Designing a nanobody against an archaeal thioredoxin

A cysteine, the first in a Cys-Pro-Tyr-Cys motif, is the landmark of this binding site. It belongs to a probable thioredoxin from Euryarchaeota, and it sits on a surface made mostly of loops, among prolines, methionines and other nonpolar residues.

The target sequence: MVVKIEVFTSPTCPYCPMAIEVVDEAKKEFGDKIDVEKIDIMVDREKAIDYGLMAVPAIAINGVVRFVGAPGREELFEAISDEIE

The starting nanobody (VHH): QVQLVESGGGLVQAGGSLRLSCAASGFTSDIYTTGWYRQAPGKQRELVAAITSDGDTYYGDSVKGRFTISRGNAKNTVYLQMNSLSVEDTAVYYCARLDLIESEDSPGFYRMYWGQGTQVTVSS

The two are predicted to dock like this:
Amino acid sequence: MVVKIEVFTSPTCPYCPMAIEVVDEAKKEFGDKIDVEKIDIMVDREKAIDYGLMAVPAIAINGVVRFVGAPGREELFEAISDEIE
Amino acid sequence: QVQLVESGGGLVQAGGSLRLSCAASGFTSDIYTTGWYRQAPGKQRELVAAITSDGDTYYGDSVKGRFTISRGNAKNTVYLQMNSLSVEDTAVYYCARLDLIESEDSPGFYRMYWGQGTQVTVSS
Repeated sequence: MVVKIEVFTSPTCPYCPMAIEVVDEAKKEFGDKIDVEKIDIMVDREKAIDYGLMAVPAIAINGVVRFVGAPGREELFEAISDEIE
Repeated sequence: QVQLVESGGGLVQAGGSLRLSCAASGFTSDIYTTGWYRQAPGKQRELVAAITSDGDTYYGDSVKGRFTISRGNAKNTVYLQMNSLSVEDTAVYYCARLDLIESEDSPGFYRMYWGQGTQVTVSS
């Protein structure tokens, strides 16, 4: 089963590169067990409404927003590991 | 109560110019980005221009060299000067703002705010 990771960003958001970096680290660690999609929340209004998001950066795991702001590596990796089982 | 109010939209002939304004009220953050997104019929919303509280600017590729974003002397208003307009610039233009939210107990993030939009129509 592949865990879906959606990272919500904006090009004009100074904290968003930090969230992208930790998600990129997760992709290196978990490989084919996760599928990463990077979403510009300022552009994709339907996703913003569907998730009820009014903030960036944010990370959803399997369709559920788990983090607002850039999480630490350990926090993100634990949340992903919990979903793989 | 925070509010973003756009003004300056309307009908303009191709090759012409138009200036949009976005007036912000009720915001208290010192660290923010204000800008413009647009959405044409049948298209996804796209970045037009943005300016940070520090004065750094961002532009979408399709408007570089033609559009200029600036902040007014009153600092609560952001302007978009649109020159050399073409029919492909026809869209609803939305003011958008990202405000930094920080606390000791959580990672910082930016909260998004949107205006209601102003129509720009470019006729050939």

All structures here are computed rather than measured, so read every effect on binding as a prediction. Residues are numbered sequentially along each chain, with no antibody numbering scheme.

In the starting model, the nanobody's CDR3 loop supplies most of the interface. Its Leu98 meets the landmark cysteine, target Cys13, while its Tyr110 lies against target Pro14 and Tyr15. The backbones of binder Tyr110 and Met112 form hydrogen bonds with the backbones of target Val56 and Met54, respectively. Framework residues cover target Met42 and Val43, and CDR2 reaches target Thr12. Each trial is compared with the baseline, meaning the best design so far.

Trial 1. Problem: What does Y58W, a larger aromatic ring in the binder's CDR2, do to the design? Solution: Predicted affinity decreases sharply. Tyr58 rests against target Thr12, whereas the tryptophan variant cannot be placed on the target with confidence. The bulkier ring may be hard to accommodate in this particular sequence, but without a dependable model there are no new contacts to show why. The starting design remains the baseline.

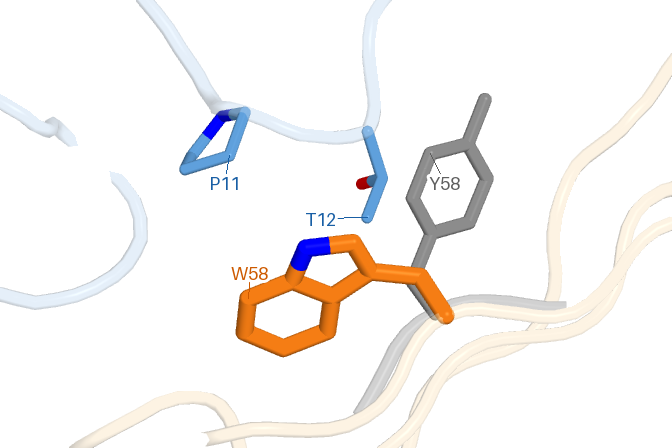
Y58W is laid onto the earlier design's pose near target Pro11 and Thr12, with the old side chain in gray, the new one in orange and target residues in blue. In every panel, a dashed line is a polar contact in that particular model; a bond that most other predictions lack is treated as absent in the text.

Trial 2. Problem: How do L98H and M112K, made together in CDR3, affect the nanobody? Solution: The pair is strongly disfavored by the calculation. In the baseline, Leu98 touches target Cys13 and Met42, and Met112 lies among target Ile41, Met42 and Met54. The variant has no reliable bound arrangement. Burying a polar histidine and a charged lysine against such greasy neighbors is probably costly, though the loss cannot be assigned to either one. Both changes are dropped.

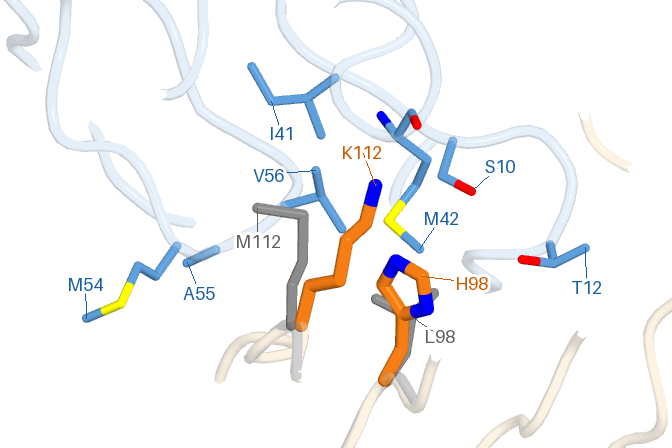
L98H and M112K are overlaid on the earlier design's pose, with target residues including Ile41, Met42 and Met54.

Trial 3. Problem: What happens when CDR3 takes a proline through L98P? Solution: This change is expected to hurt a great deal. The leucine's contacts with target Cys13 and Met42 give way to an uncertain docking position. Proline is nonpolar, but it has less reach than leucine and restricts the backbone, and either property could spoil the fit. Leu98 stays.

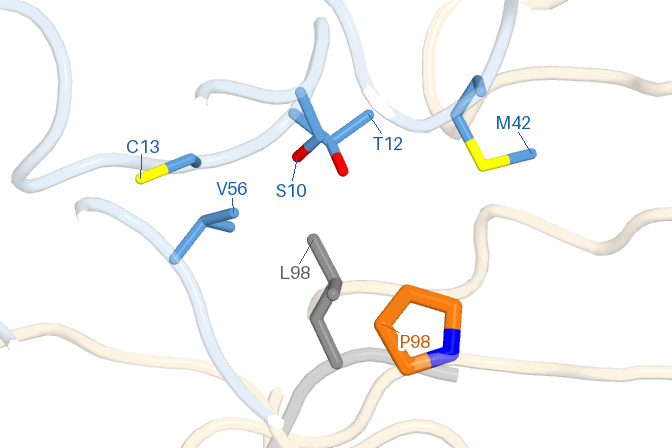
L98P is shown with target Ser10, Thr12, Cys13, Met42 and Val56.

Trial 4. Problem: What is the effect of S106G, which removes a small polar side chain from CDR3? Solution: Predicted affinity increases. Neither serine nor glycine keeps steady contact with the target here, and a hydrogen bond from binder Glu102 to target Tyr15 is lost, so the contacts do not explain the gain. Glycine allows backbone angles that other residues resist, which might let the loop settle more comfortably. S106G joins the baseline.

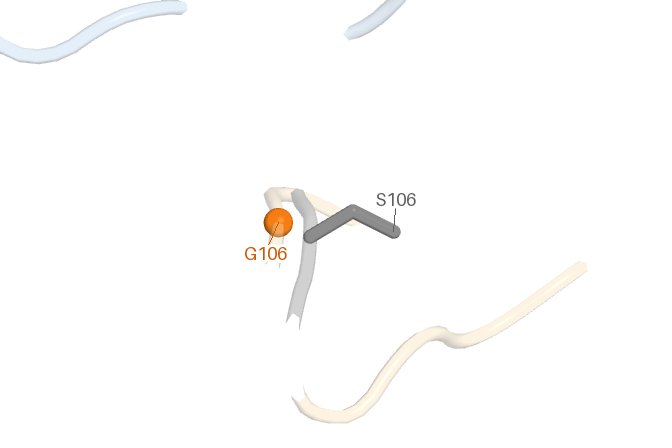
S106G is shown with no target residue close enough to be drawn.

Trial 5. Problem: How does the design respond to L98N, which puts an amide in CDR3? Solution: The calculation disfavors it heavily. Leu98 leans on target Met42 in the current baseline, and with asparagine no trustworthy complex emerges. The two side chains have similar outlines, but an amide needs hydrogen bond partners when it leaves water, and a methionine side chain probably offers little compensation. The baseline is unchanged.

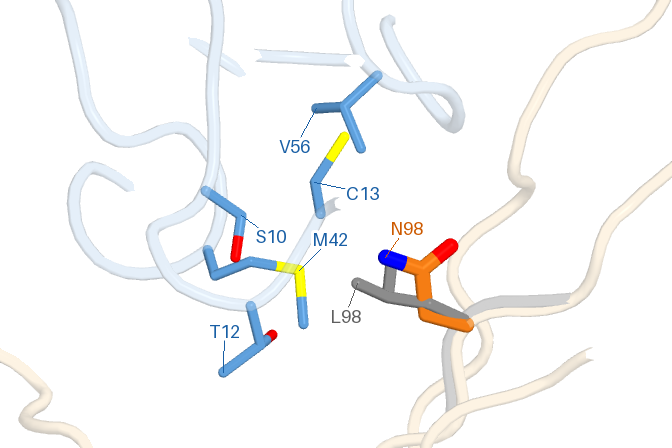
L98N is laid onto the earlier design's pose beside target residues including Cys13, Met42 and Val56.

Trial 6. Problem: What follows from F109S, an exchange of ring for hydroxyl in CDR3? Solution: There is a large decrease in predicted affinity. Phe109 spans target Ala55, in a loop, and Val68, in a strand, while the serine variant finds no convincing position on the target. Serine is likely too short and too polar to cover that hydrophobic patch. The baseline keeps Phe109.

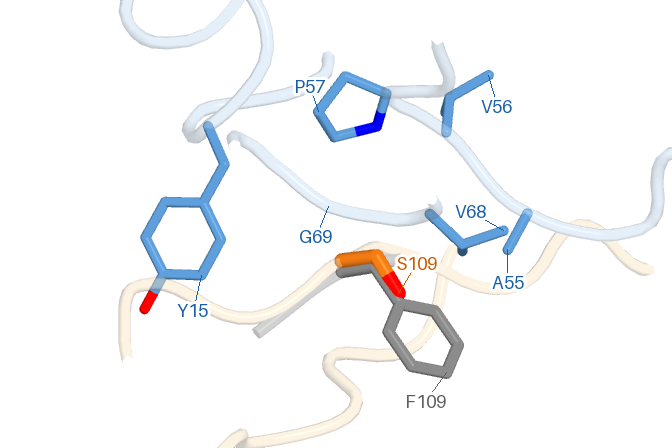
F109S appears with nearby target residues, including Ala55, Val56, Val68 and Gly69.

Trial 7. Problem: Where does Y58P, a proline in CDR2, leave the design? Solution: Predicted affinity is about the same. Tyr58 sits against target Thr12, which proline only grazes. Elsewhere, the binder's framework Arg45 comes into contact with the target's own Arg45. The tyrosine ring seems to contribute little, or else the new contact offsets its loss. The change is not carried forward.

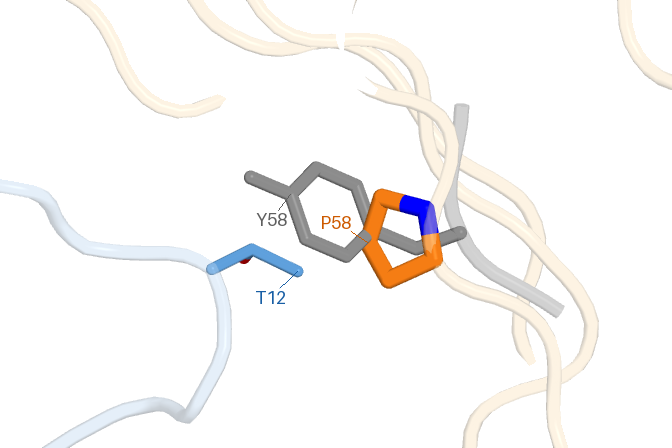
Y58P is shown beside target Thr12.

Trial 8. Problem: How does L98M, with its unbranched nonpolar side chain, fare in CDR3? Solution: It is expected to hurt badly. Leucine contacts target Met42, but the placement of the methionine variant is too uncertain to describe. Since both side chains are hydrophobic and similar in volume, greasiness alone appears insufficient here. Leucine's branched, less flexible shape may be what fits, and it stays in the baseline.

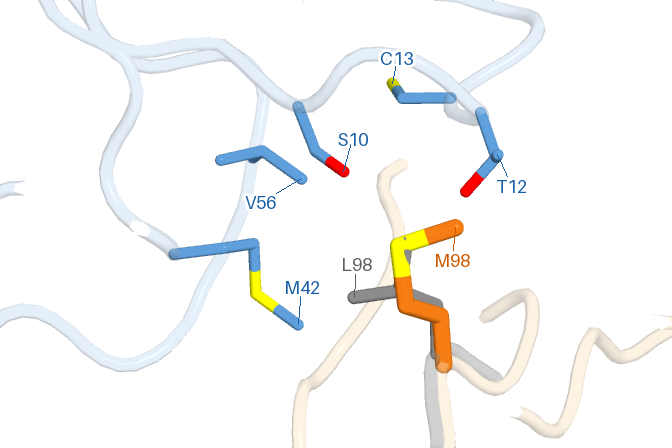
L98M is drawn among target Ser10, Thr12, Cys13, Met42 and Val56.

Trial 9. Problem: What comes of R111F, which trades a positive charge in CDR3 for an aromatic ring? Solution: The calculation shows no clear preference. Arginine and phenylalanine both lie against target Met54, and the variant adds a contact between binder Trp114 and target Arg45. Arginine's hydrocarbon stem may already provide the nonpolar surface that the methionine can use. The baseline retains Arg111.

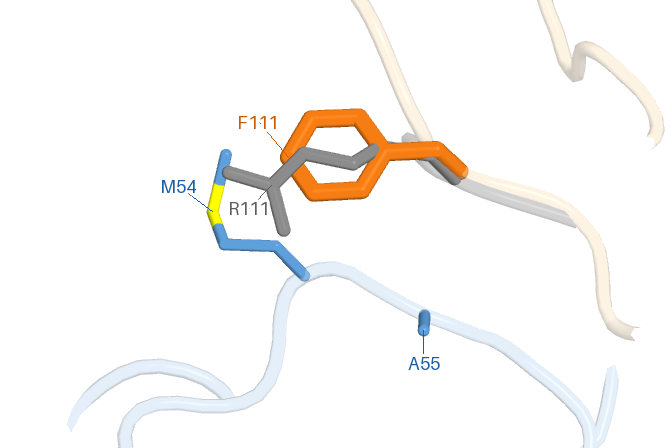
R111F is shown next to target Met54 and Ala55.

Trial 10. Problem: What does L98F, an aromatic replacement in CDR3, mean for the interface? Solution: Predicted affinity decreases steeply. Where leucine meets target Met42, phenylalanine leaves the nanobody without a well-defined binding position. A broad, rigid ring may not fit the available space, which agrees with the idea that this position selects for shape as well as hydrophobicity. The change is discarded.

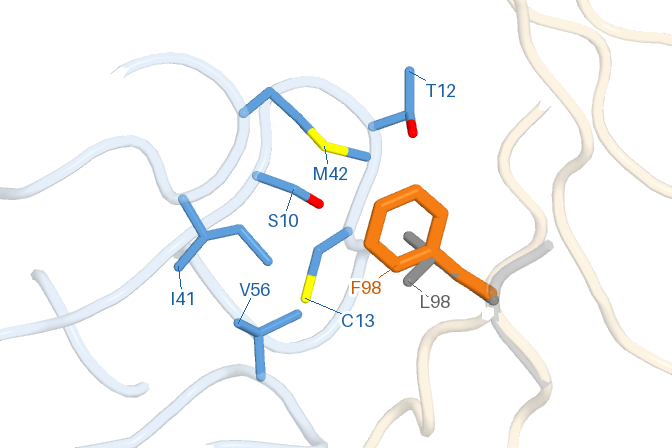
L98F is shown with target residues including Cys13, Ile41, Met42 and Val56.

Trial 11. Problem: What does M112Y, an aromatic replacement later in CDR3, do? Solution: This change is favored by the calculation. Tyrosine preserves methionine's contacts with target Ile41, Met42 and Met54, along with the backbone hydrogen bond to Met54. It also reaches target Leu53 and Ala55 and forms a hydrogen bond to the Leu53 backbone. Elsewhere, binder Arg45 meets target Arg45. Tyrosine plausibly suits this spot because its ring covers nonpolar side chains while its hydroxyl finds a polar partner in the main chain. M112Y enters the baseline.

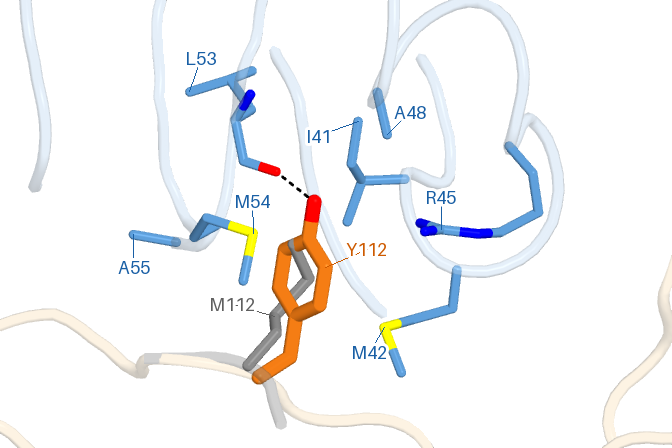
M112Y is shown among target residues including Ile41, Met42, Leu53, Met54 and Ala55.

Trial 12. Problem: How do T52S and Y58W behave together in CDR2? Solution: The combination is expected to help. Binder position 52 has no lasting target contact as either threonine or serine. Trp58 keeps the contact with target Thr12 and adds a hydrogen bond to the backbone of target Pro11, while binder Leu47 and Ala50 also close in on Thr12. Y58W alone is strongly disfavored in trial 1, so context appears to matter. The smaller serine might give the loop room to adjust, but the baseline has also acquired S106G and M112Y, and neither new change can take the credit alone. Both are carried forward.

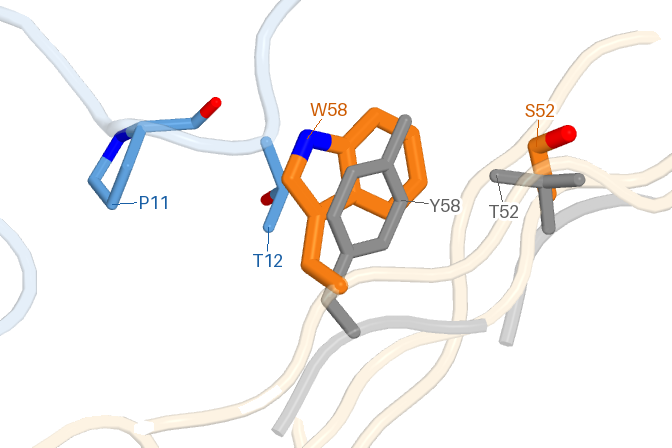
T52S and Y58W are shown with target Pro11 and Thr12.

Trial 13. Problem: What results from T33V, which swaps a hydroxyl for a methyl group in CDR1? Solution: An increase in predicted affinity follows. Thr33 only brushes target Thr12, whereas Val33 settles against target Pro14 in the cysteine motif. Valine is nearly the same size as threonine but has a wholly nonpolar side chain, which probably makes it a better partner for the proline ring. T33V becomes part of the baseline.

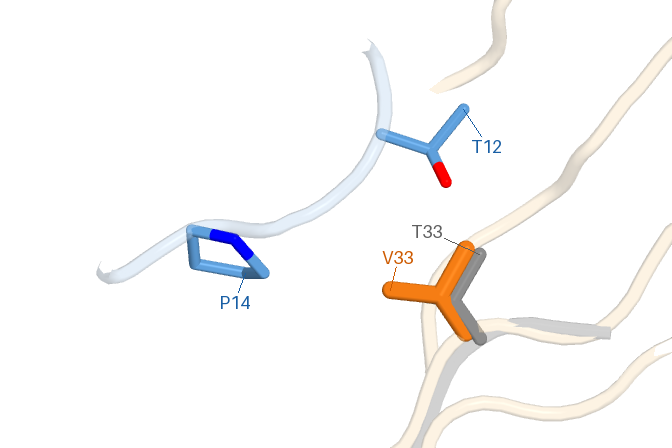
T33V is drawn beside target Thr12 and Pro14.

Trial 14. Problem: How does Y112A, which trims a CDR3 side chain to a methyl group, compare with the baseline? Solution: It is disfavored by the calculation. Alanine retains the contact with target Met42 and the backbone hydrogen bond with Met54. It gives up the packing against target Ile41, Leu53, Met54 and Ala55, as well as the hydrogen bond to Leu53. Binder Tyr37 now touches target Val43 and binder Leu98 touches target Val56, apparently without making up the difference. The surviving backbone bond may help explain why the loss is not larger. Tyr112 stays.

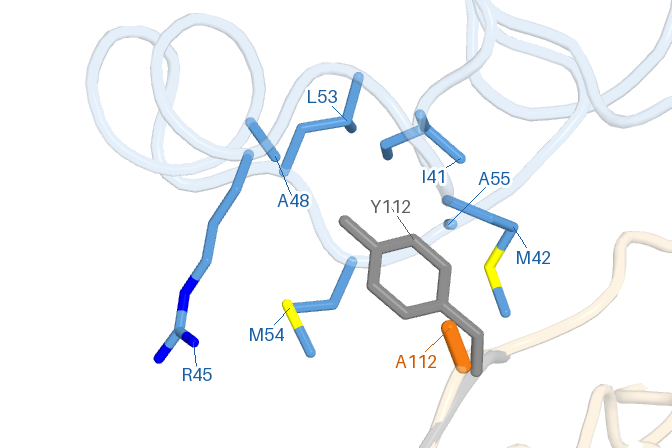
Y112A appears with target residues including Ile41, Met42, Leu53, Met54 and Ala55.

Trial 15. Problem: What happens when L98V and Y112M, both nonpolar replacements in CDR3, are combined? Solution: Together they are expected to hurt severely. The baseline has Leu98 against target Cys13 and Met42, and Tyr112 bridging from target Ile41 and Met42 to Leu53, Met54 and Ala55. The variant yields no dependable complex. Earlier designs dock with Met112, so the shorter valine is a reasonable suspect, but this trial does not separate the two changes. Neither is kept.

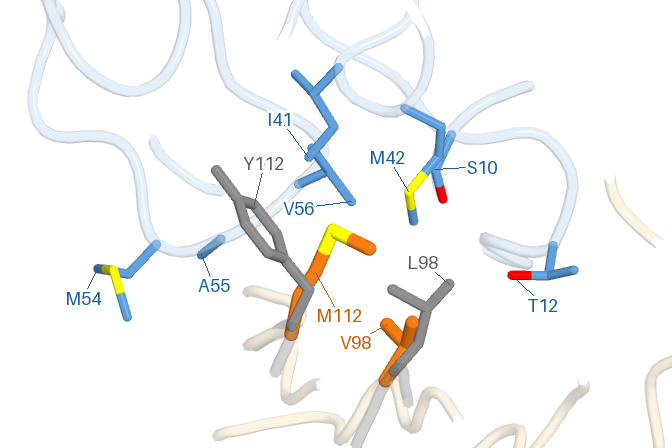
L98V and Y112M are shown with target residues including Thr12, Ile41, Met42 and Met54.

Trial 16. Problem: What is the effect of F109L, which replaces a CDR3 ring with a branched side chain? Solution: Predicted affinity decreases by a wide margin. Leucine still reaches target Val68 and picks up Gly69, but it loses Ala55, and binder Pro107 loses its own contact with target Gly69. Taken with the serine result, this suggests that the patch needs phenylalanine's length and flat face to span target Ala55 and Val68. The baseline stands.

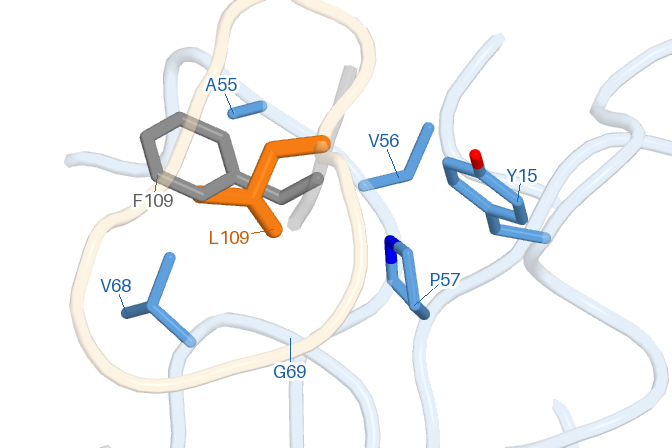
F109L is shown near target residues including Ala55, Val68 and Gly69.

The best design overall carries T33V, T52S, Y58W, S106G and M112Y. The calculation favors it strongly over the starting nanobody, and its interface is modeled with confidence.

The final sequence: QVQLVESGGGLVQAGGSLRLSCAASGFTSDIYVTGWYRQAPGKQRELVAAISSDGDTWYGDSVKGRFTISRGNAKNTVYLQMNSLSVEDTAVYYCARLDLIESEDGPGFYRYYWGQGTQVTVSS

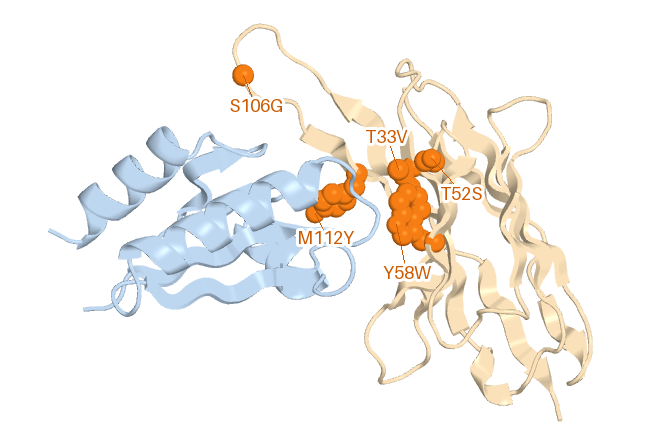
The whole final complex is shown with the target in pale blue, the binder in pale orange and the side chains that differ from the start as orange spheres.

What does this target want from a binder? The predictions favor a closely fitted, largely nonpolar CDR3 that also forms backbone hydrogen bonds with target Met54 and Val56. They prefer leucine at binder position 98, against target Cys13 and Met42, and phenylalanine at 109, across target Ala55 and Val68. At 112 they prefer tyrosine, which combines broad packing with a hydrogen bond to the backbone of target Leu53. Binder Tyr110 covers target Pro14 and Tyr15, and framework Tyr37 and Trp114 meet target Met42, although no trial tests these binder positions.

Around that core, the predictions favor a small hydrophobic valine at binder position 33, facing target Pro14, and glycine at 106, despite its lack of steady contact. Binder Trp58 is favored only as tested alongside Ser52 in the later baseline. It still touches target Thr12 in the final model, but its hydrogen bond to Pro11 does not persist. Binder position 111 accepts arginine or phenylalanine about equally.

The predictions argue against putting polar or charged side chains in place of the central hydrophobic ones, against shrinking binder positions 109 or 112, and against every replacement tried for Leu98. Even conservative changes such as L98M and F109L carry large predicted penalties, so this surface appears to select for side-chain shape as well as nonpolar character.